Designing a minibinder against an Enterobacteriaceae helix-turn-helix protein

The surface covered by the binder had two parts: a helix that displayed arginines alongside a threonine and a tyrosine, and a long loop containing a methionine and a pair of prolines. It belonged to a helix-turn-helix domain-containing protein from Enterobacteriaceae, and the sequence used may be just one domain of that protein. All structures and binding outcomes described here were predicted by computation, and none was measured.

Target sequence: MRDLDPVLITRADIQNMLGGISRTTFYRMRQRWKREGTPFPEPVNDIMPPKGGTLYRHKEVMAFFKAKGYL

Starting binder, 83 residues: SADAILERFYEQSDDNVLALKRGDERALRRYQRQVRRAFRRLLRHGTPEDREILLTQVDYVASLASGEARAALERLARELRRQ

In silico complex, binder last:
Amino acid sequence: MRDLDPVLITRADIQNMLGGISRTTFYRMRQRWKREGTPFPEPVNDIMPPKGGTLYRHKEVMAFFKAKGYL
Amino acid sequence: SADAILERFYEQSDDNVLALKRGDERALRRYQRQVRRAFRRLLRHGTPEDREILLTQVDYVASLASGEARAALERLARELRRQ
Repeated sequence: MRDLDPVLITRADIQNMLGGISRTTFYRMRQRWKREGTPFPEPVNDIMPPKGGTLYRHKEVMAFFKAKGYL
Repeated sequence: SADAILERFYEQSDDNVLALKRGDERALRRYQRQVRRAFRRLLRHGTPEDREILLTQVDYVASLASGEARAALERLARELRRQ
């Protein structure tokens, strides 16, 4: 674990956290989670995304993964 | 495969997405062509779920755009969902 956690993380960061999955696999996982009634956290849309893609709130993503039992 | 079609679409379209967000009308037209091509390929080789993954991405790109670019992408997504 890093000494300082970023407030926002990118789609690419999330792909790496999930073991280096492809962009399509991540999108398919989000589609599946939505169908299961447990949608992935909403992106941050009021900031222009950086090179790694769509931004998400790091704490929300980690809470989601904890709820799924991945942590 | 459908996954290959989607991955190629992302690789080819990301630069146009960046440019159309800055108001580049030619990038908007290129992006629209790329979306239509990917959609047609997914009609032949994919499922409705695969096509919705594509169109959800178009919705997201529209949300980052403004003015005519946003309207054009919203219209494109609506048109394609009717097919």

The binder met this surface with its first and third helices. A script chose the swaps, and each trial was built on the best design so far and compared with it.

Trial 1. Swapping Y to Q at position 10 was strongly disfavored by the calculation. In the binder's first helix, Y10 had rested against target R23 and Y27, and with glutamine there the binder could not be placed reliably. An aromatic ring offers a broad face to an arginine or another ring, which a flexible amide probably could not replace.

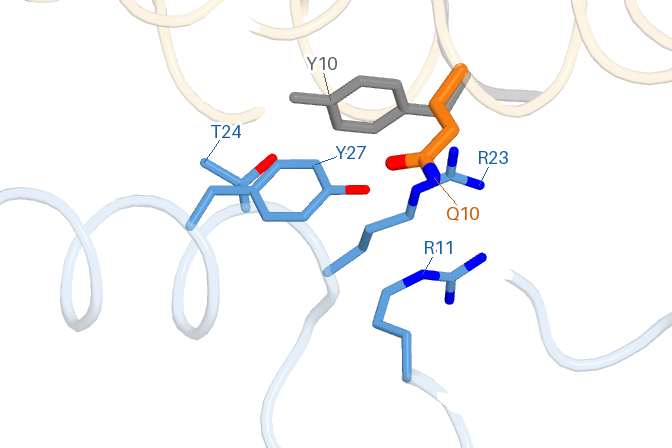
Y to Q at position 10, overlaid on the earlier design's pose, with the old side chain in gray, the new one in orange and target R11, R23, T24 and Y27 in blue. Each close-up shows one of several predicted models, with close polar atoms joined by dashes; the discussion ignores those that don't recur across predictions.

Trial 2. With L to A at position 6, the design was predicted to bind far worse. The leucine, also in the first helix, had packed against target T24, and the alanine variant gave no trustworthy model of the complex. A lone methyl group was presumably too short to cover the threonine.

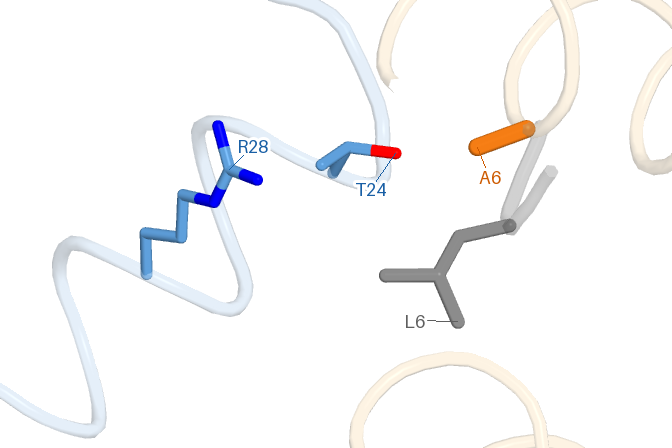
L to A at position 6, beside target T24 and R28.

Trial 3. Y to D at position 10 was predicted to impair binding. The ring that had lain against target R23 and Y27 was again removed, and the binding geometry became uncertain. The setback was smaller than with glutamine, perhaps because a negative charge near R23 gave some compensation, though there was no dependable structure to confirm that.

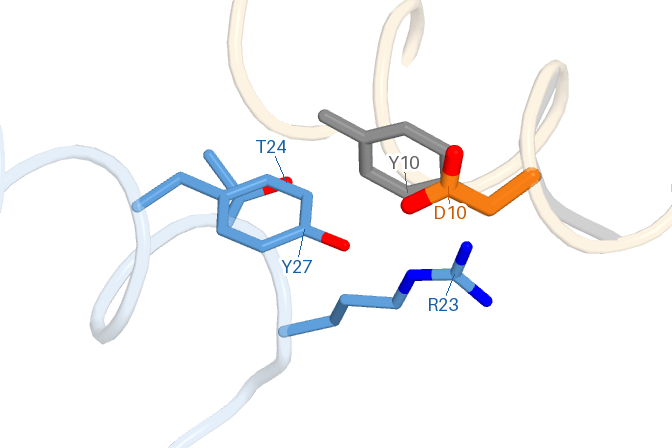
Y to D at position 10, overlaid on the earlier pose, with target R23, T24 and Y27.

Trial 4. The calculation heavily disfavored D to T at position 14. This first-helix aspartate had formed a salt bridge with target R23, and without it no clear docking arrangement emerged. Threonine is uncharged and less suited to helices than most residues, but the missing charge pair was the simplest explanation.

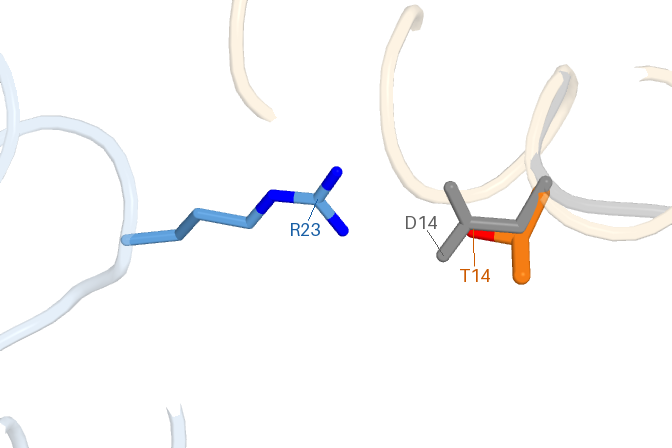
D to T at position 14, overlaid on the earlier pose, with target R23.

Trial 5. Three swaps, D to L at position 3, D to E at position 50 and L to Y at position 64, were together predicted to impair binding severely. Binder D3 in the first helix and D50 in the third had each formed a salt bridge with target R28, while L64 had only grazed target N45 and P49. The variant could not be positioned with confidence. Disturbed pairing with R28 was a possible cause, but the effects of the swaps could not be separated.

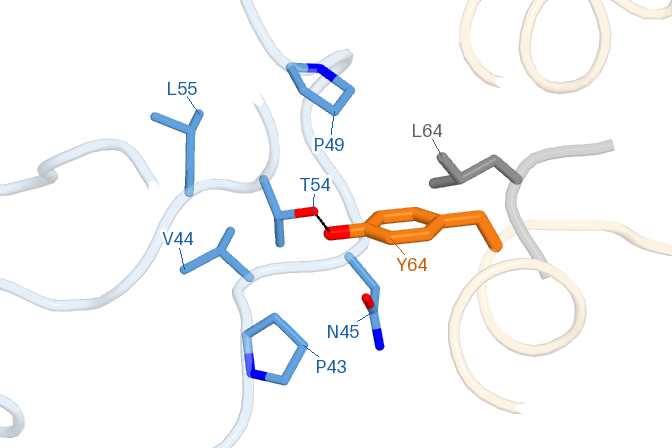
L to Y at position 64, among target V44, N45, P49 and T54.

Trial 6. E to H at position 49 gave a design predicted to bind much worse. From the third helix, E49 had made a salt bridge to target R35 and, through its own backbone, a hydrogen bond to target Q31. The histidine variant had no reliable pose. Since histidine keeps the same backbone groups, the loss of negative charge beside an arginine-rich helix seemed the likelier reason.

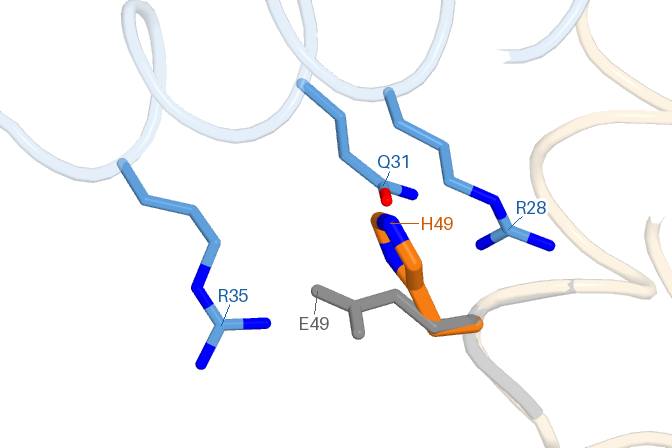
E to H at position 49, overlaid on the earlier pose, with target R28, Q31 and R35.

Trial 7. Swapping I to Q at position 53 was sharply disfavored by the calculation. The third-helix isoleucine had nestled against target Y27 and R28, and the complex was poorly defined without it. A tyrosine ring and the carbon stem of an arginine form a fairly greasy patch, which probably suited a hydrocarbon better than an amide.

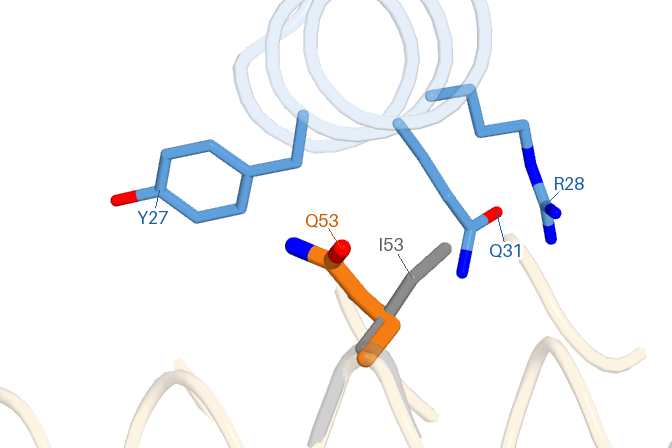
I to Q at position 53, overlaid on the earlier pose, with target Y27, R28 and Q31.

Trial 8. A variant combining D to N at position 3, Y to N at position 10 and Y to H at position 60 was predicted to bind far worse. It gave up the charge paired with target R28, the ring against R23 and Y27, and the tyrosine that touched and hydrogen-bonded to T54. No convincing pose remained. The result agreed with the earlier polar swaps at position 10 without singling that position out, and the starting sequence stayed the best design so far.

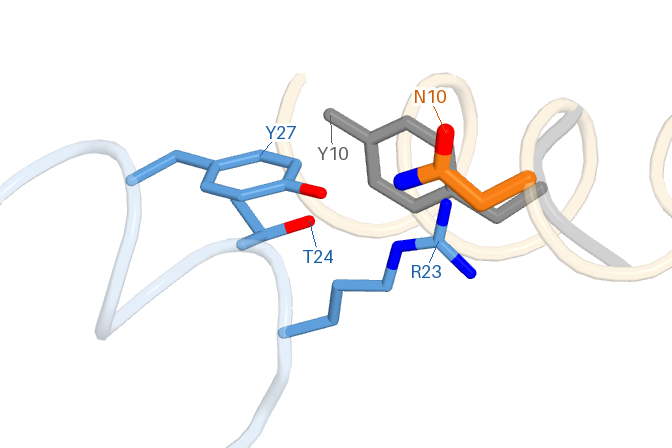
Y to N at position 10, overlaid on the earlier pose, with target R23, T24 and Y27.

Trial 9. D to T at position 3 was predicted to improve binding. Threonine kept the packing against target T24 and replaced the salt bridge to R28 with a hydrogen bond, as its methyl and hydroxyl groups would allow. The binder also shifted. Its E7 gained contact with target S22 and a hydrogen bond to the R23 backbone, and its K21 bonded to the backbone of target P49. Meanwhile binder Y10 stopped packing against target Y27, and binder Y60 against T54. The benefit may therefore have come partly from the new seating. T3 was carried forward.

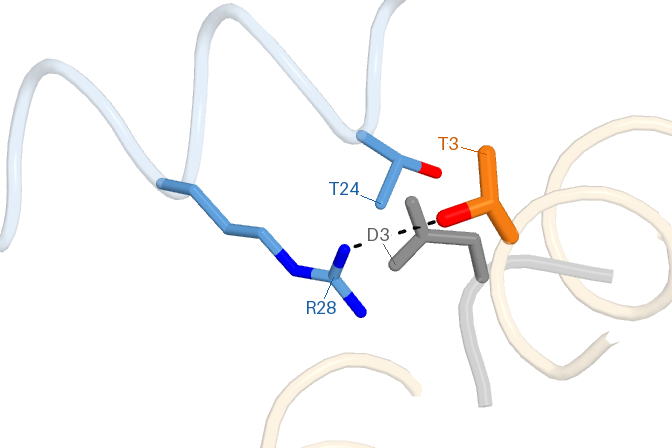
D to T at position 3, beside target T24 and R28.

Trial 10. The calculation favored the combination of Y to F at position 10, K to F at position 21 and L to W at position 64. Binder F10 stayed against target R23 and regained Y27. F21, in the first helix, lost the lysine's hydrogen bond to the target P49 backbone but lay against both M48 and P49. In the third helix, where leucine had reached M48 and P49, W64 spread along the target loop from N45 through P49. Elsewhere, binder L6 regained target T24, and binder E49 and I53 engaged Q31. Broader aromatic coverage of the loop was a plausible explanation, although no single swap could take the credit. All three were kept.

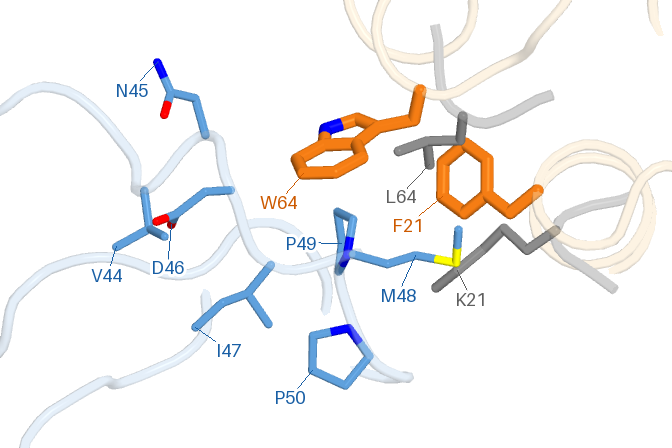
L to W at position 64 and K to F at position 21, along target residues V44 through P50.

Trial 11. With E to V at position 7, the design was predicted to bind worse. The first-helix glutamate had hydrogen-bonded to both the backbone and the side chain of target T24, whereas valine, short and nonpolar, made no lasting contact. Binder T3 and L6 also lost their hold on T24, and T3 its bond to R28. New contacts elsewhere, including a salt bridge from binder E49 to target R28, apparently did not make up for this. E7 seemed to anchor this end of the helix.

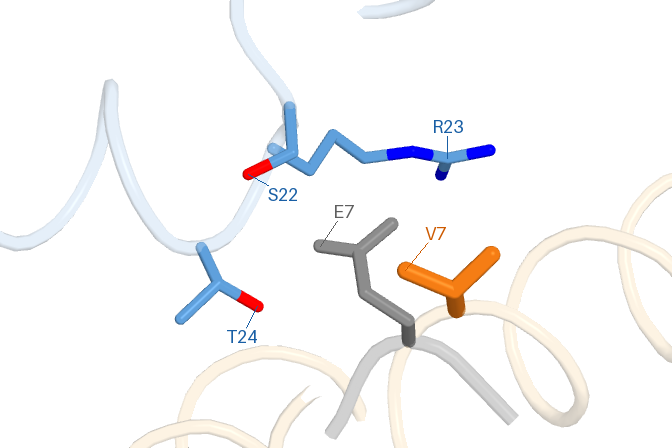
E to V at position 7, beside target S22, R23 and T24.

Trial 12. T to D at position 3, F to R at position 21 and S to E at position 66 were jointly disfavored by the calculation. D3 restored the salt bridge to target R28 but did not pack against T24, and R21 touched target M48 but not P49. Position 66, in a binder loop, had no persistent target contact before or after. Binder Y60 also lost target P49, and W64 lost D46. Thinner packing on both parts of the site may have been responsible.

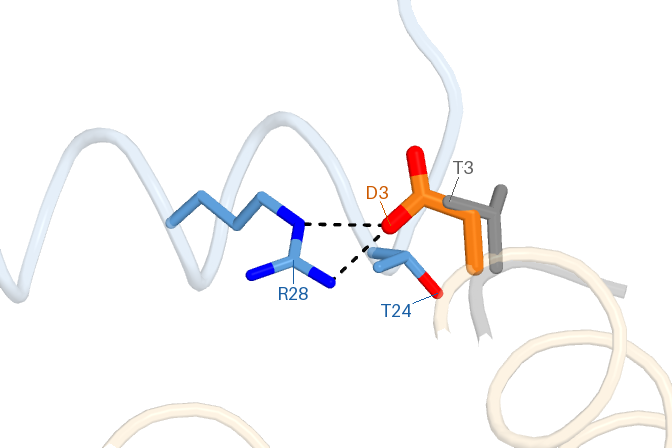
T to D at position 3, beside target T24 and R28.

Trial 13. L to Y at position 18 produced a design predicted to bind better. The first-helix leucine had made no stable contact with the target, while tyrosine lay against P50 and hydrogen-bonded to its backbone. Aromatic rings pair well with proline, and loops often leave backbone groups free to bond, so the longer side chain probably added a foothold. This became the best design so far.

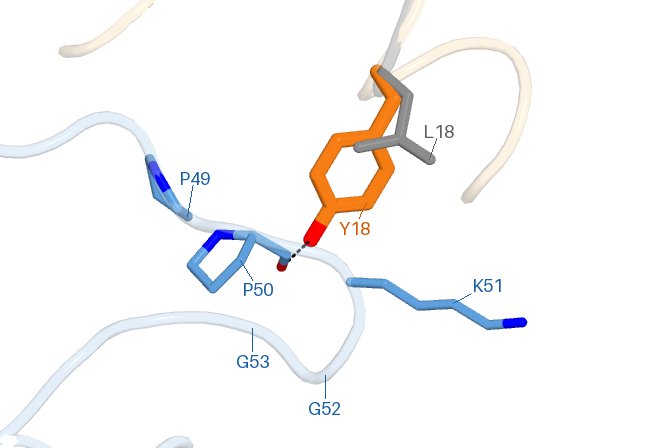
L to Y at position 18, beside target residues P49 through G53.

Trial 14. Together, E to T at position 7, Y to K at position 18 and E to H at position 52 were predicted to impair binding greatly. Binder E7 had bonded to target T24 and Y18 to P50, while E52 in the third helix had only brushed Q31. The variant's placement was too uncertain to read new contacts. The swaps at 7 and 18 were the more obvious suspects, but the trial did not isolate them.

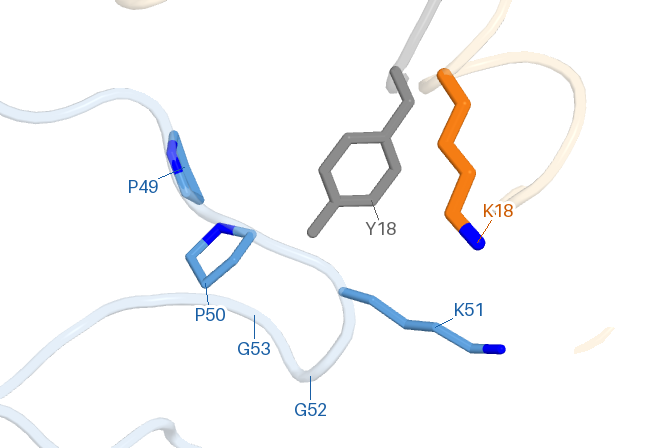
Y to K at position 18, beside target residues P49 through G53.

Trial 15. The calculation strongly disfavored E to K at position 49. By now the glutamate's only steady contact was its backbone hydrogen bond to target Q31, and lysine kept none. Binder L6 and E7 lost packing against target T24, and F10 against Y27, despite gains such as a salt bridge from binder D15 to target K51. The local contact alone hardly explained so large a drop. Together with the histidine result, it suggested that a negative charge here suited the target's nearby arginines.

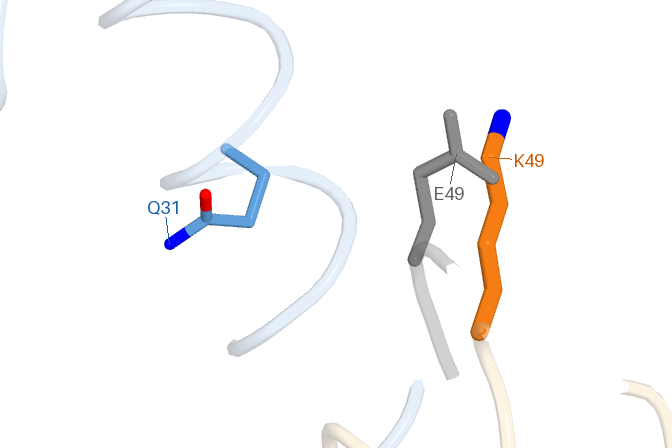
E to K at position 49, beside target Q31.

Trial 16. A design with T to D at position 3, E to F at position 7 and D to H at position 50 was predicted to bind much worse. D3 formed a salt bridge with target R28 but left T24, F7 held none of the glutamate's contacts with T24, and H50 merely skimmed R28 where aspartate had paired with it. Binder L6, F10 and F21 each lost some packing, although Y18 gained contacts with target K51 and G53. An acid at position 3 apparently could not offset the other losses.

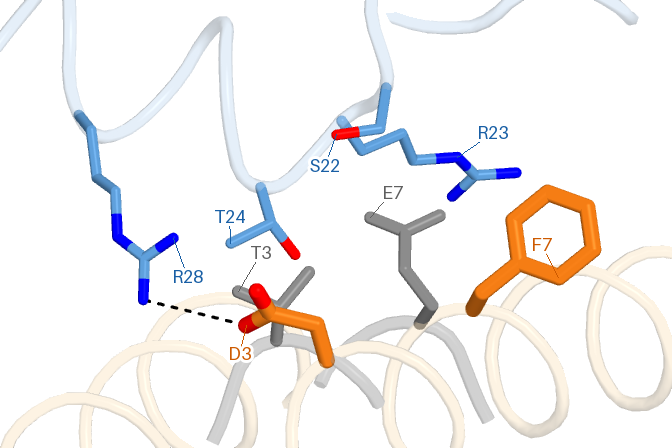
T to D at position 3 and E to F at position 7, with target S22, R23, T24 and R28.

Trial 17. E to T at position 7, F to S at position 10 and E to V at position 52 were, as a set, heavily disfavored by the calculation. They removed the glutamate bonded to target T24, the ring against R23 and Y27, and a side chain in glancing contact with Q31. No credible pose was found. This fitted the earlier single swaps at positions 7 and 10, though each swap's share was unknown.

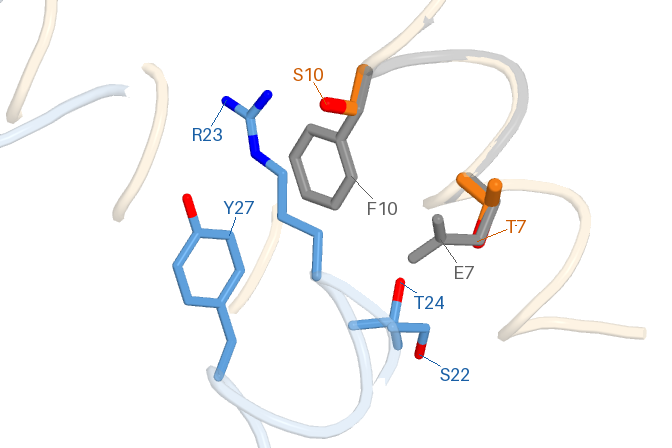
F to S at position 10 and E to T at position 7, overlaid on the earlier pose, with target S22, R23, T24 and Y27.

The best design overall came from trial 13 and was predicted to bind far better than the start, with a confidently modelled interface. It carried D to T at position 3, Y to F at position 10, L to Y at position 18, K to F at position 21 and L to W at position 64.

Final binder: SATAILERFFEQSDDNVYALFRGDERALRRYQRQVRRAFRRLLRHGTPEDREILLTQVDYVASWASGEARAALERLARELRRQ

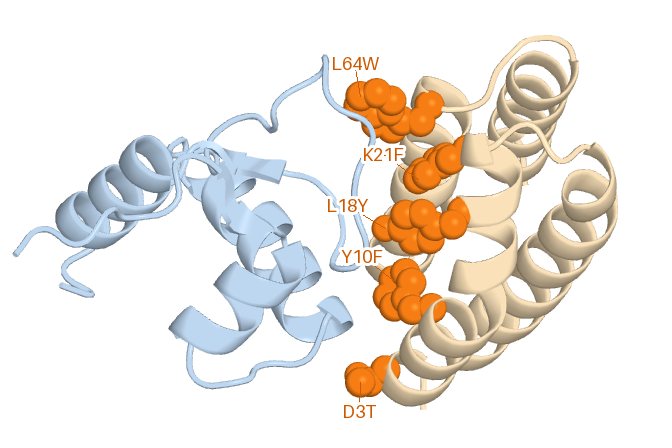
The whole final complex, with the target in pale blue, the binder in pale orange and the side chains that differ from the start as orange spheres.

Against the target's helix, the predictions favored nonpolar packing surrounded by acidic groups. The packing came from binder L6 on target T24, an aromatic ring at position 10 on R23 and Y27, and I53 on Y27, R28 and Q31. Around these, binder E7 hydrogen-bonded to target T24, D14 paired with R23, and E49 was preferred to histidine or lysine. Binder D50 paired with target R28, though it was never swapped alone. At position 3, a small hydrogen-bonding threonine was favored over an acid.

Against the target's loop, the predictions favored aromatic side chains: binder Y18 on target P50, F21 on M48 and P49, and W64 along N45 through P49, with the original Y60 at P49 and T54. Of these, only Y18 was tested by itself. The swaps to avoid, according to the calculation, were those that shortened L6, put small or flexible polar residues at positions 10 or 53, or removed the acids at positions 7, 14 or 49.